User: The target is a thioesterase from Gammaproteobacteria: MYSQTIQPRFNETDALGHINNTVVAAWFEGCRDPLFRLFTPELNPAQWRLILAKFSVEFHAELFYGEPVEIRTWVSRVGTSSFDVSQQAWQLGKHCASGVAVMVHYDFNAKQSAALTETLKAQLLAL

The starting minibinder is: GGLFVIDIDADLSPEEREAVRERLQDAIRELLAKGDDEDVAVEVFIGSRRPDGSKRVTIAFANLPKRYQRAARDIALELLSQ

The predicted pose of the binder on its target:
């Protein structure tokens, strides 16, 4: 597991000062870069090796402008060529949102999934 | 060999985690040599704390033959002992 701190922006709020629910998905995506570097160290699109098959976000409590948000990221499942990225948003010690992204290791030249090596599986589970 | 993953109660700084990883990597290399498997490349990784805030570390062994799993766990527990 690793964590990153996000400072909410005013334009990310609704009229009542609550963070727009769709913004949380963008924060989760932006916090996956350390994981992406295991596959594409320079984050070069021409060398990309992952596709997003599915993601979901659950909202447990409102998030507010003016207070930092901690995004926690870890790998919760590893399959043959796919894995689940689990994420949580925390604010003021409260678990406000949860996300899961299903990532697939993919060979864009062969247009098919590619097996995860034992090293990649170990690296994913030890993030 | 295959993937072997364990979770151990330990609260390690980044420096302590890297020191344990290096010692564990060396101990696994010696274990494999004694078992006549010195050419097997086992890689050791140690993760940071769990998502629930518990003081635990995840240790992952890539390419570890199954016959060494108990010994690898015992070595890890010894290195992380209180």

All structures and binding outcomes here are computed predictions, not measurements.

Would L3Y+E43D+I46Q help or hurt? Binder L3 touches target E118, K121 and A122, E43 hydrogen-bonds to target T119, and I46 grazes target A126.

Model: Hurt, badly, in the prediction. The mutant has no reliable bound arrangement. Tyrosine may crowd the target helix, and the shorter aspartate may miss T119.

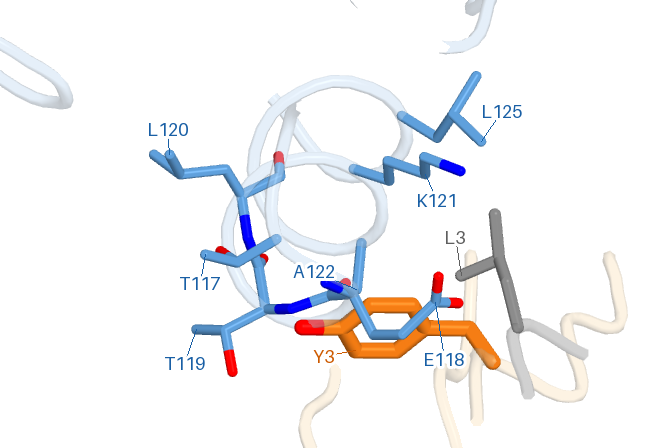
L3Y is laid onto the parent's pose, with the old side chain gray, the new one orange and target residues, including E118, K121 and A122, blue. The close-ups each come from a single predicted structure, whose polar contacts are dashed; some don't hold up in repeat predictions, and the text doesn't count them.

User: Characterise L3M+F45M+R50L. Binder L3 lies along that helix, F45 covers target T119, A122 and Q123, and R50 brushes target M1.

Model: Predicted binding is severely impaired, with no convincing complex. Flexible methionines may fit the helix less snugly than leucine and phenylalanine.

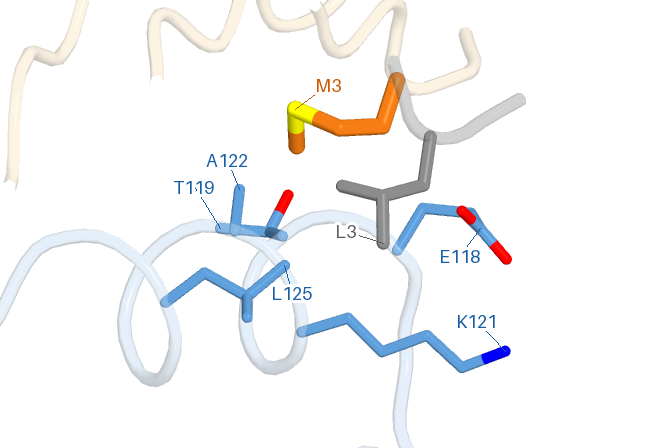
L3M appears beside target E118, K121 and A122.

User: What's the likely effect of E43R+S48V+N63E? Binder E43 bonds to target T119, S48 hydrogen-bonds to target M1's backbone, and N63 rests against target E118.

Model: Likely a loss in binding. V48 has a backbone bond to M1 and E63 still meets E118, but R43 only skims T119. The lost hydrogen bond and the neighbouring negative charges could both contribute.

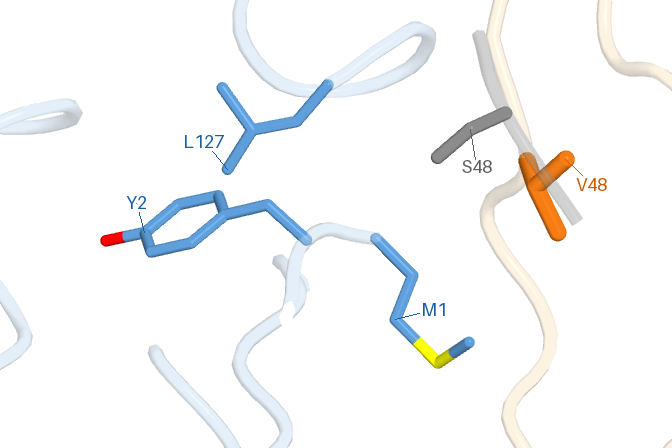
S48V is shown with target M1, Y2 and L127.

User: Does L3K+S48F+R49E+N63L bind better? Binder L3 and N63 touch target E118, and S48 and R49 touch target M1. R49 also salt-bridges to target E70, near target R72.

Model: No, it is predicted to bind far worse, without settling into place. Possible causes include putting charge into leucine's nonpolar contact and reversing the charge facing E70.

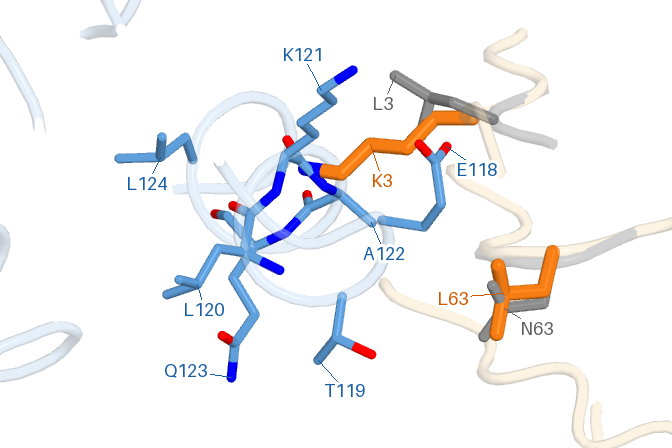
L3K+N63L is overlaid on the parent's pose near target E118, K121 and A122.

User: Should I worry about G47V+N63G+R73L? Binder G47 grazes target A126 and L127, N63 meets target E118, and helical R73 has no lasting contact.

Model: Yes, binding is predicted to worsen greatly. No dependable interface emerges, perhaps because position 47 has little room for a side chain.

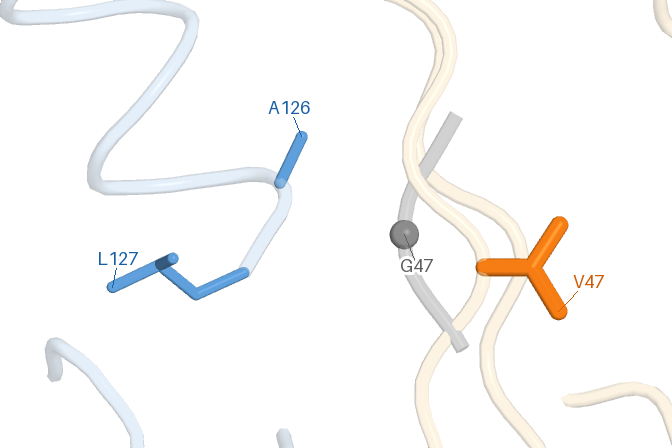
G47V is placed on the parent's pose beside target A126 and L127.

User: Does F45N+G47M+P51W+N63A gain or lose affinity? Binder F45, G47 and N63 line the target helix, while loop residue P51 sits against target M1 and W74.

Model: It loses much of its predicted affinity, and its placement is uncertain. Asparagine gives up a broad hydrophobic face, while methionine and tryptophan may add too much bulk.

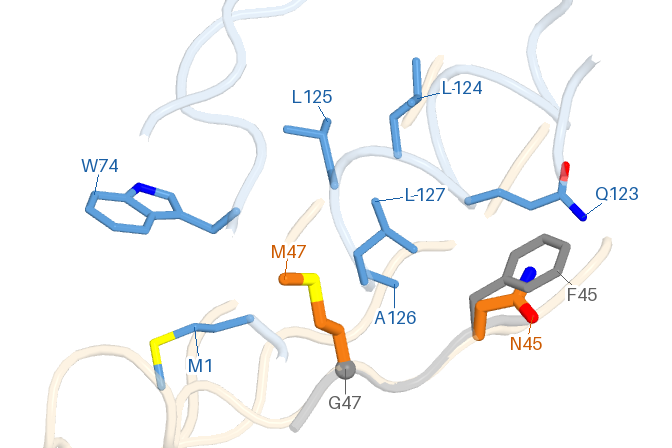
F45N+G47M is laid onto the parent's pose near target Q123, A126 and L127.

User: Would E43T+F45Y+A62S help or hurt? Binder E43 and F45 share target T119, and A62 touches target E118.

Model: Hurt, heavily, with no trustworthy complex predicted. Threonine may fall short of T119, and the added hydroxyls at 45 and 62 may be costly to bury.

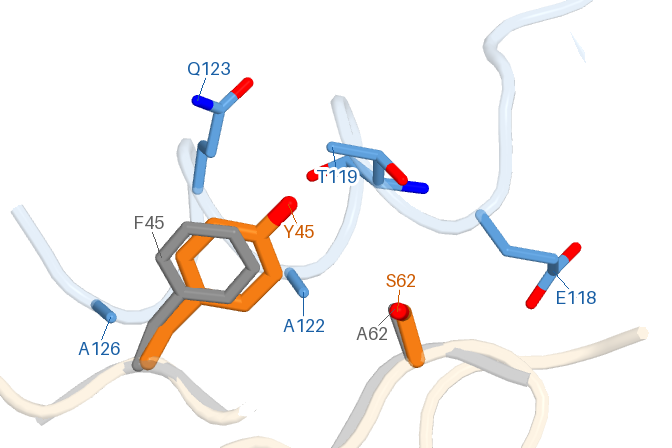
F45Y+A62S is overlaid on the parent's pose by target E118, T119 and A122.

User: Characterise G1S+S48R+R49H. Binder G1 has no stable contact, S48 bonds to target M1, and R49 sits by target M1, E70 and R72.

Model: Predicted binding improves, making this the parent sequence. R48 lies against M1 and pairs with its backbone. H49 loses the salt bridge and only brushes M1, while S1 stays free. Binder R50 now reaches target W74, and P51 reaches target R72. Removing a positive charge near R72 may help the loop settle, though no edit is isolated.

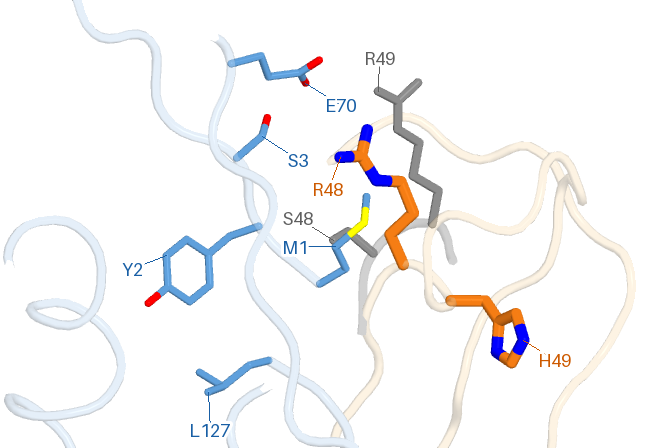
S48R+R49H appears with target M1, S3 and E70.

User: What's the likely effect of F45I+R48P+R50F+P51D? Binder F45 covers the target helix, R48 pairs with target M1, and R50 and P51 touch target W74.

Model: Likely a large loss, with no well-defined complex. Proline lacks a backbone NH and may disrupt the pairing with M1, while the other edits may disturb packing.

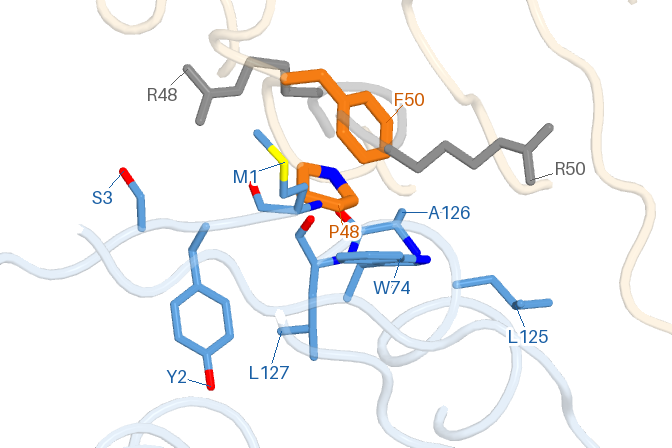
R48P+R50F is placed on the parent's pose near target M1 and W74.

User: Does L3Y+E43K+R48K bind better? Those binder positions hydrogen-bond to target E118, T119 and M1, respectively.

Model: No, modelled binding is far worse and the placement unreliable. Tyrosine may again be too bulky, and lysine cannot accept a hydrogen bond as E43's side chain can.

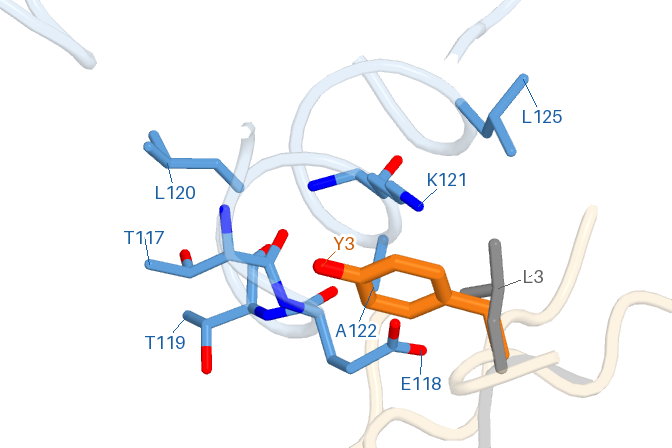
L3Y is overlaid on the parent's pose beside target E118, K121 and A122.

User: Should I worry about G2N+D7Q+R50D+D74R? Binder G2 grazes target E118, R50 touches target W74, and binder D7 and D74 have no lasting contacts.

Model: No, binding is predicted to improve, and this becomes the parent sequence. N2 gains a backbone hydrogen bond with E118, D50 meets target M1, and H49 takes up W74. P51 trades packing against target R72 for a backbone hydrogen bond, while binder Q7 and R74 remain free. A less positive loop may suit R72's surroundings, but the edits' effects cannot be separated.

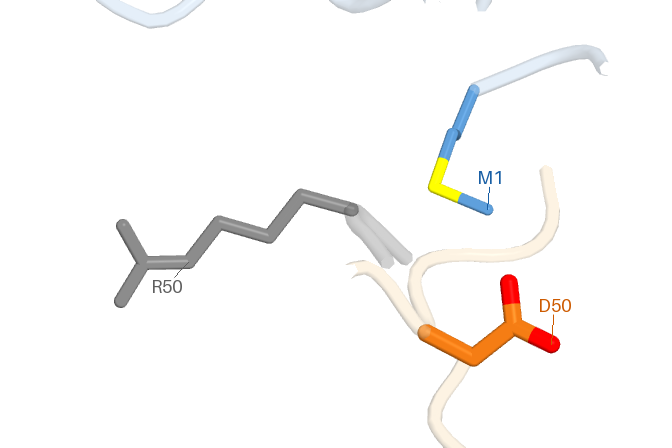
R50D is shown by target M1, with the old binder laid onto the new pose.

User: Does E43T+I46M+D52M gain or lose affinity? Binder E43 bonds to target T119, I46 skims target A126, and D52 has no regular partner.

Model: It loses predicted affinity by a wide margin. M52 reaches target W90 and M46 still skims A126, but T43 releases T119 and binder A62 leaves target E118. The new contact apparently cannot offset a looser hold on the helix.

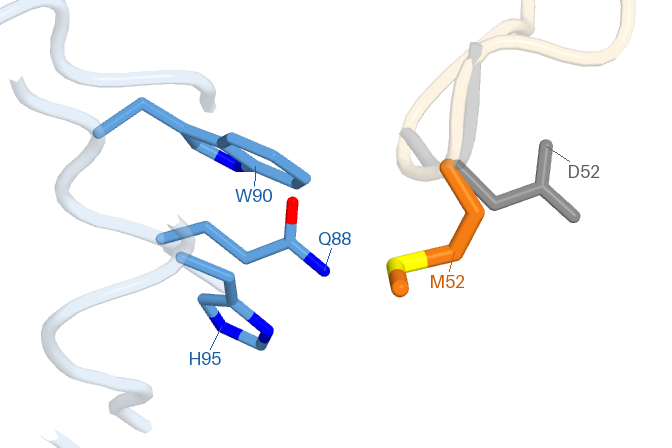
D52M appears with target Q88, W90 and H95.

User: Would E43D+F45I+I46A+A62S help or hurt? Binder E43 and F45 meet target T119, I46 brushes target A126, and A62 touches target E118.

Model: Hurt, severely, with no credible complex predicted. Shortening these side chains along one strand may leave the helix poorly covered.

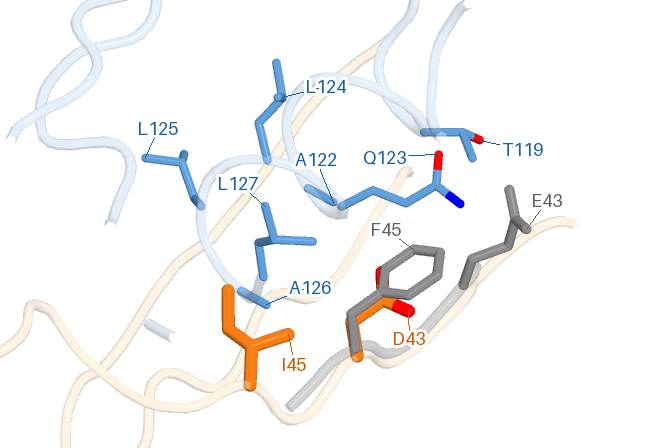
F45I+E43D is laid onto the parent's pose near target T119, A122 and Q123.

User: Characterise S1H+D50W+T58L. Binder S1 now hydrogen-bonds to target E118, D50 touches target M1, and T58 grazes target L125 and A126.

Model: Predicted binding is impaired. W50 spreads over target M1, Y2 and R72, L58 contacts L125 and A126 more fully, and binder N63 regains E118. However, hydrogen bonds disappear from binder positions 1, 48 and 51 to target E118, S3 and R72, respectively, which may outweigh the added packing.

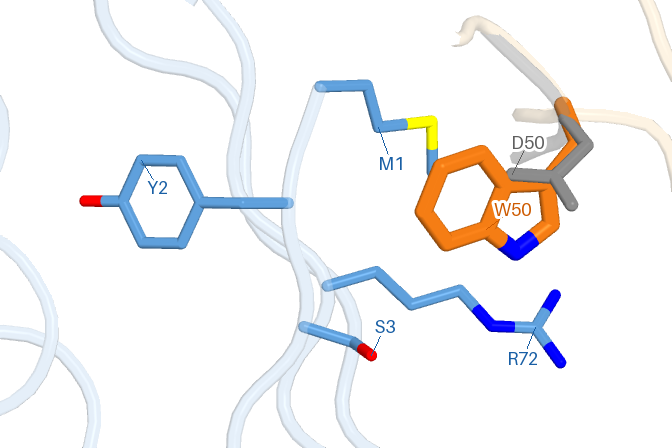
D50W is shown with target M1, Y2, S3 and R72.

User: What's the likely effect of I46T+D50N+A62G? Binder I46 skims target A126, D50 meets target M1, and A62 meets target E118.

Model: Likely a steep loss, with no reliable contacts to explain it. Glycine may loosen its strand, and asparagine removes a possibly useful negative charge.

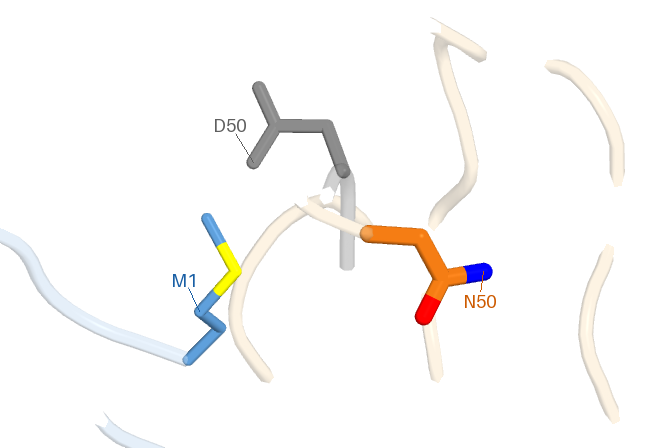
D50N is placed on the parent's pose beside target M1.

User: Does D36G+I46V+R48A bind better? Binder D36 has no stable contact, I46 brushes target A126, and R48 engages target M1 and S3.

Model: No, it is predicted to bind worse. A48 keeps the backbone pairing but loses the packing against M1 and the hydrogen bond to S3. Contacts at 36 and 46 are unchanged, suggesting that arginine's long side chain matters.

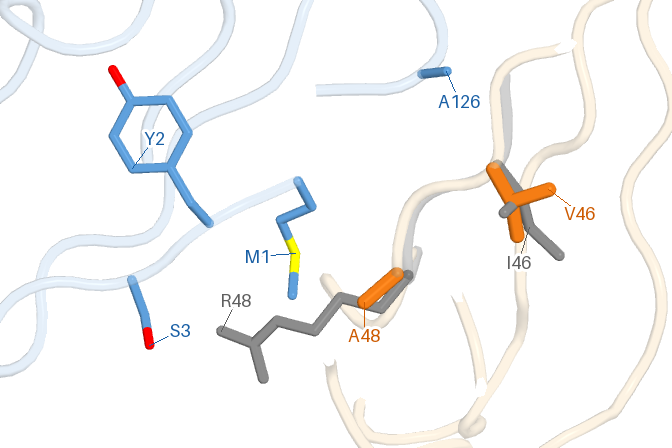
R48A+I46V appears with target M1, S3 and A126.

User: Should I worry about R48S+P51A+T58M+A62E? Binder R48 holds target M1 and S3, P51 meets target M1, R72 and W74, T58 grazes target L125 and A126, and A62 touches target E118.

Model: Yes, binding is predicted to worsen sharply, leaving no clear interface. Smaller residues at 48 and 51 may sacrifice contacts, and E62 may repel E118.

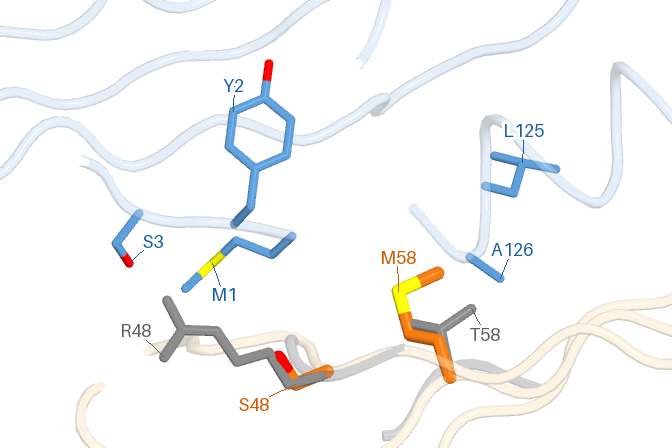
R48S+T58M is overlaid on the parent's pose near target M1, S3, L125 and A126.

User: Which design is best overall, and what does this target want?

Model: The best carries G1S+S48R+R49H and G2N+D7Q+R50D+D74R, and is predicted to bind far better than the start, with a confidently modelled interface: SNLFVIQIDADLSPEEREAVRERLQDAIRELLAKGDDEDVAVEVFIGRHDPDGSKRVTIAFANLPKRYQRAARRIALELLSQ

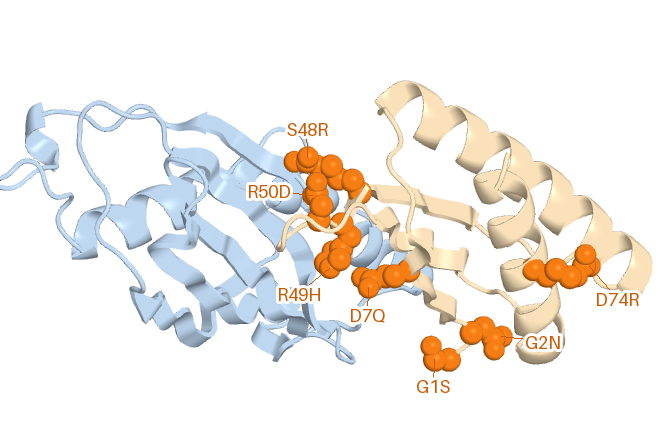
The final complex shows the target in pale blue and the binder in pale orange, with side chains changed from the start as orange spheres.

The predictions favor holding two patches. Along the target helix, they favor hydrophobic L3 and F45 around target A122, small A60 and A62, and a long hydrogen-bond acceptor, E43, for target T119. Binder S1 and N2 add hydrogen bonds to target E118, the latter involving backbone.

Around target M1, S3, R72 and W74, they favor long, polar R48 with its backbone pairing, followed by aromatic H49, small acidic D50 and rigid P51.

They disfavor replacing binder L3, E43, F45, P51 or A62, enlarging G47, shortening R48, and trading hydrogen bonds for hydrophobic bulk. Every mutant combines several edits, so these preferences for individual positions remain inferences.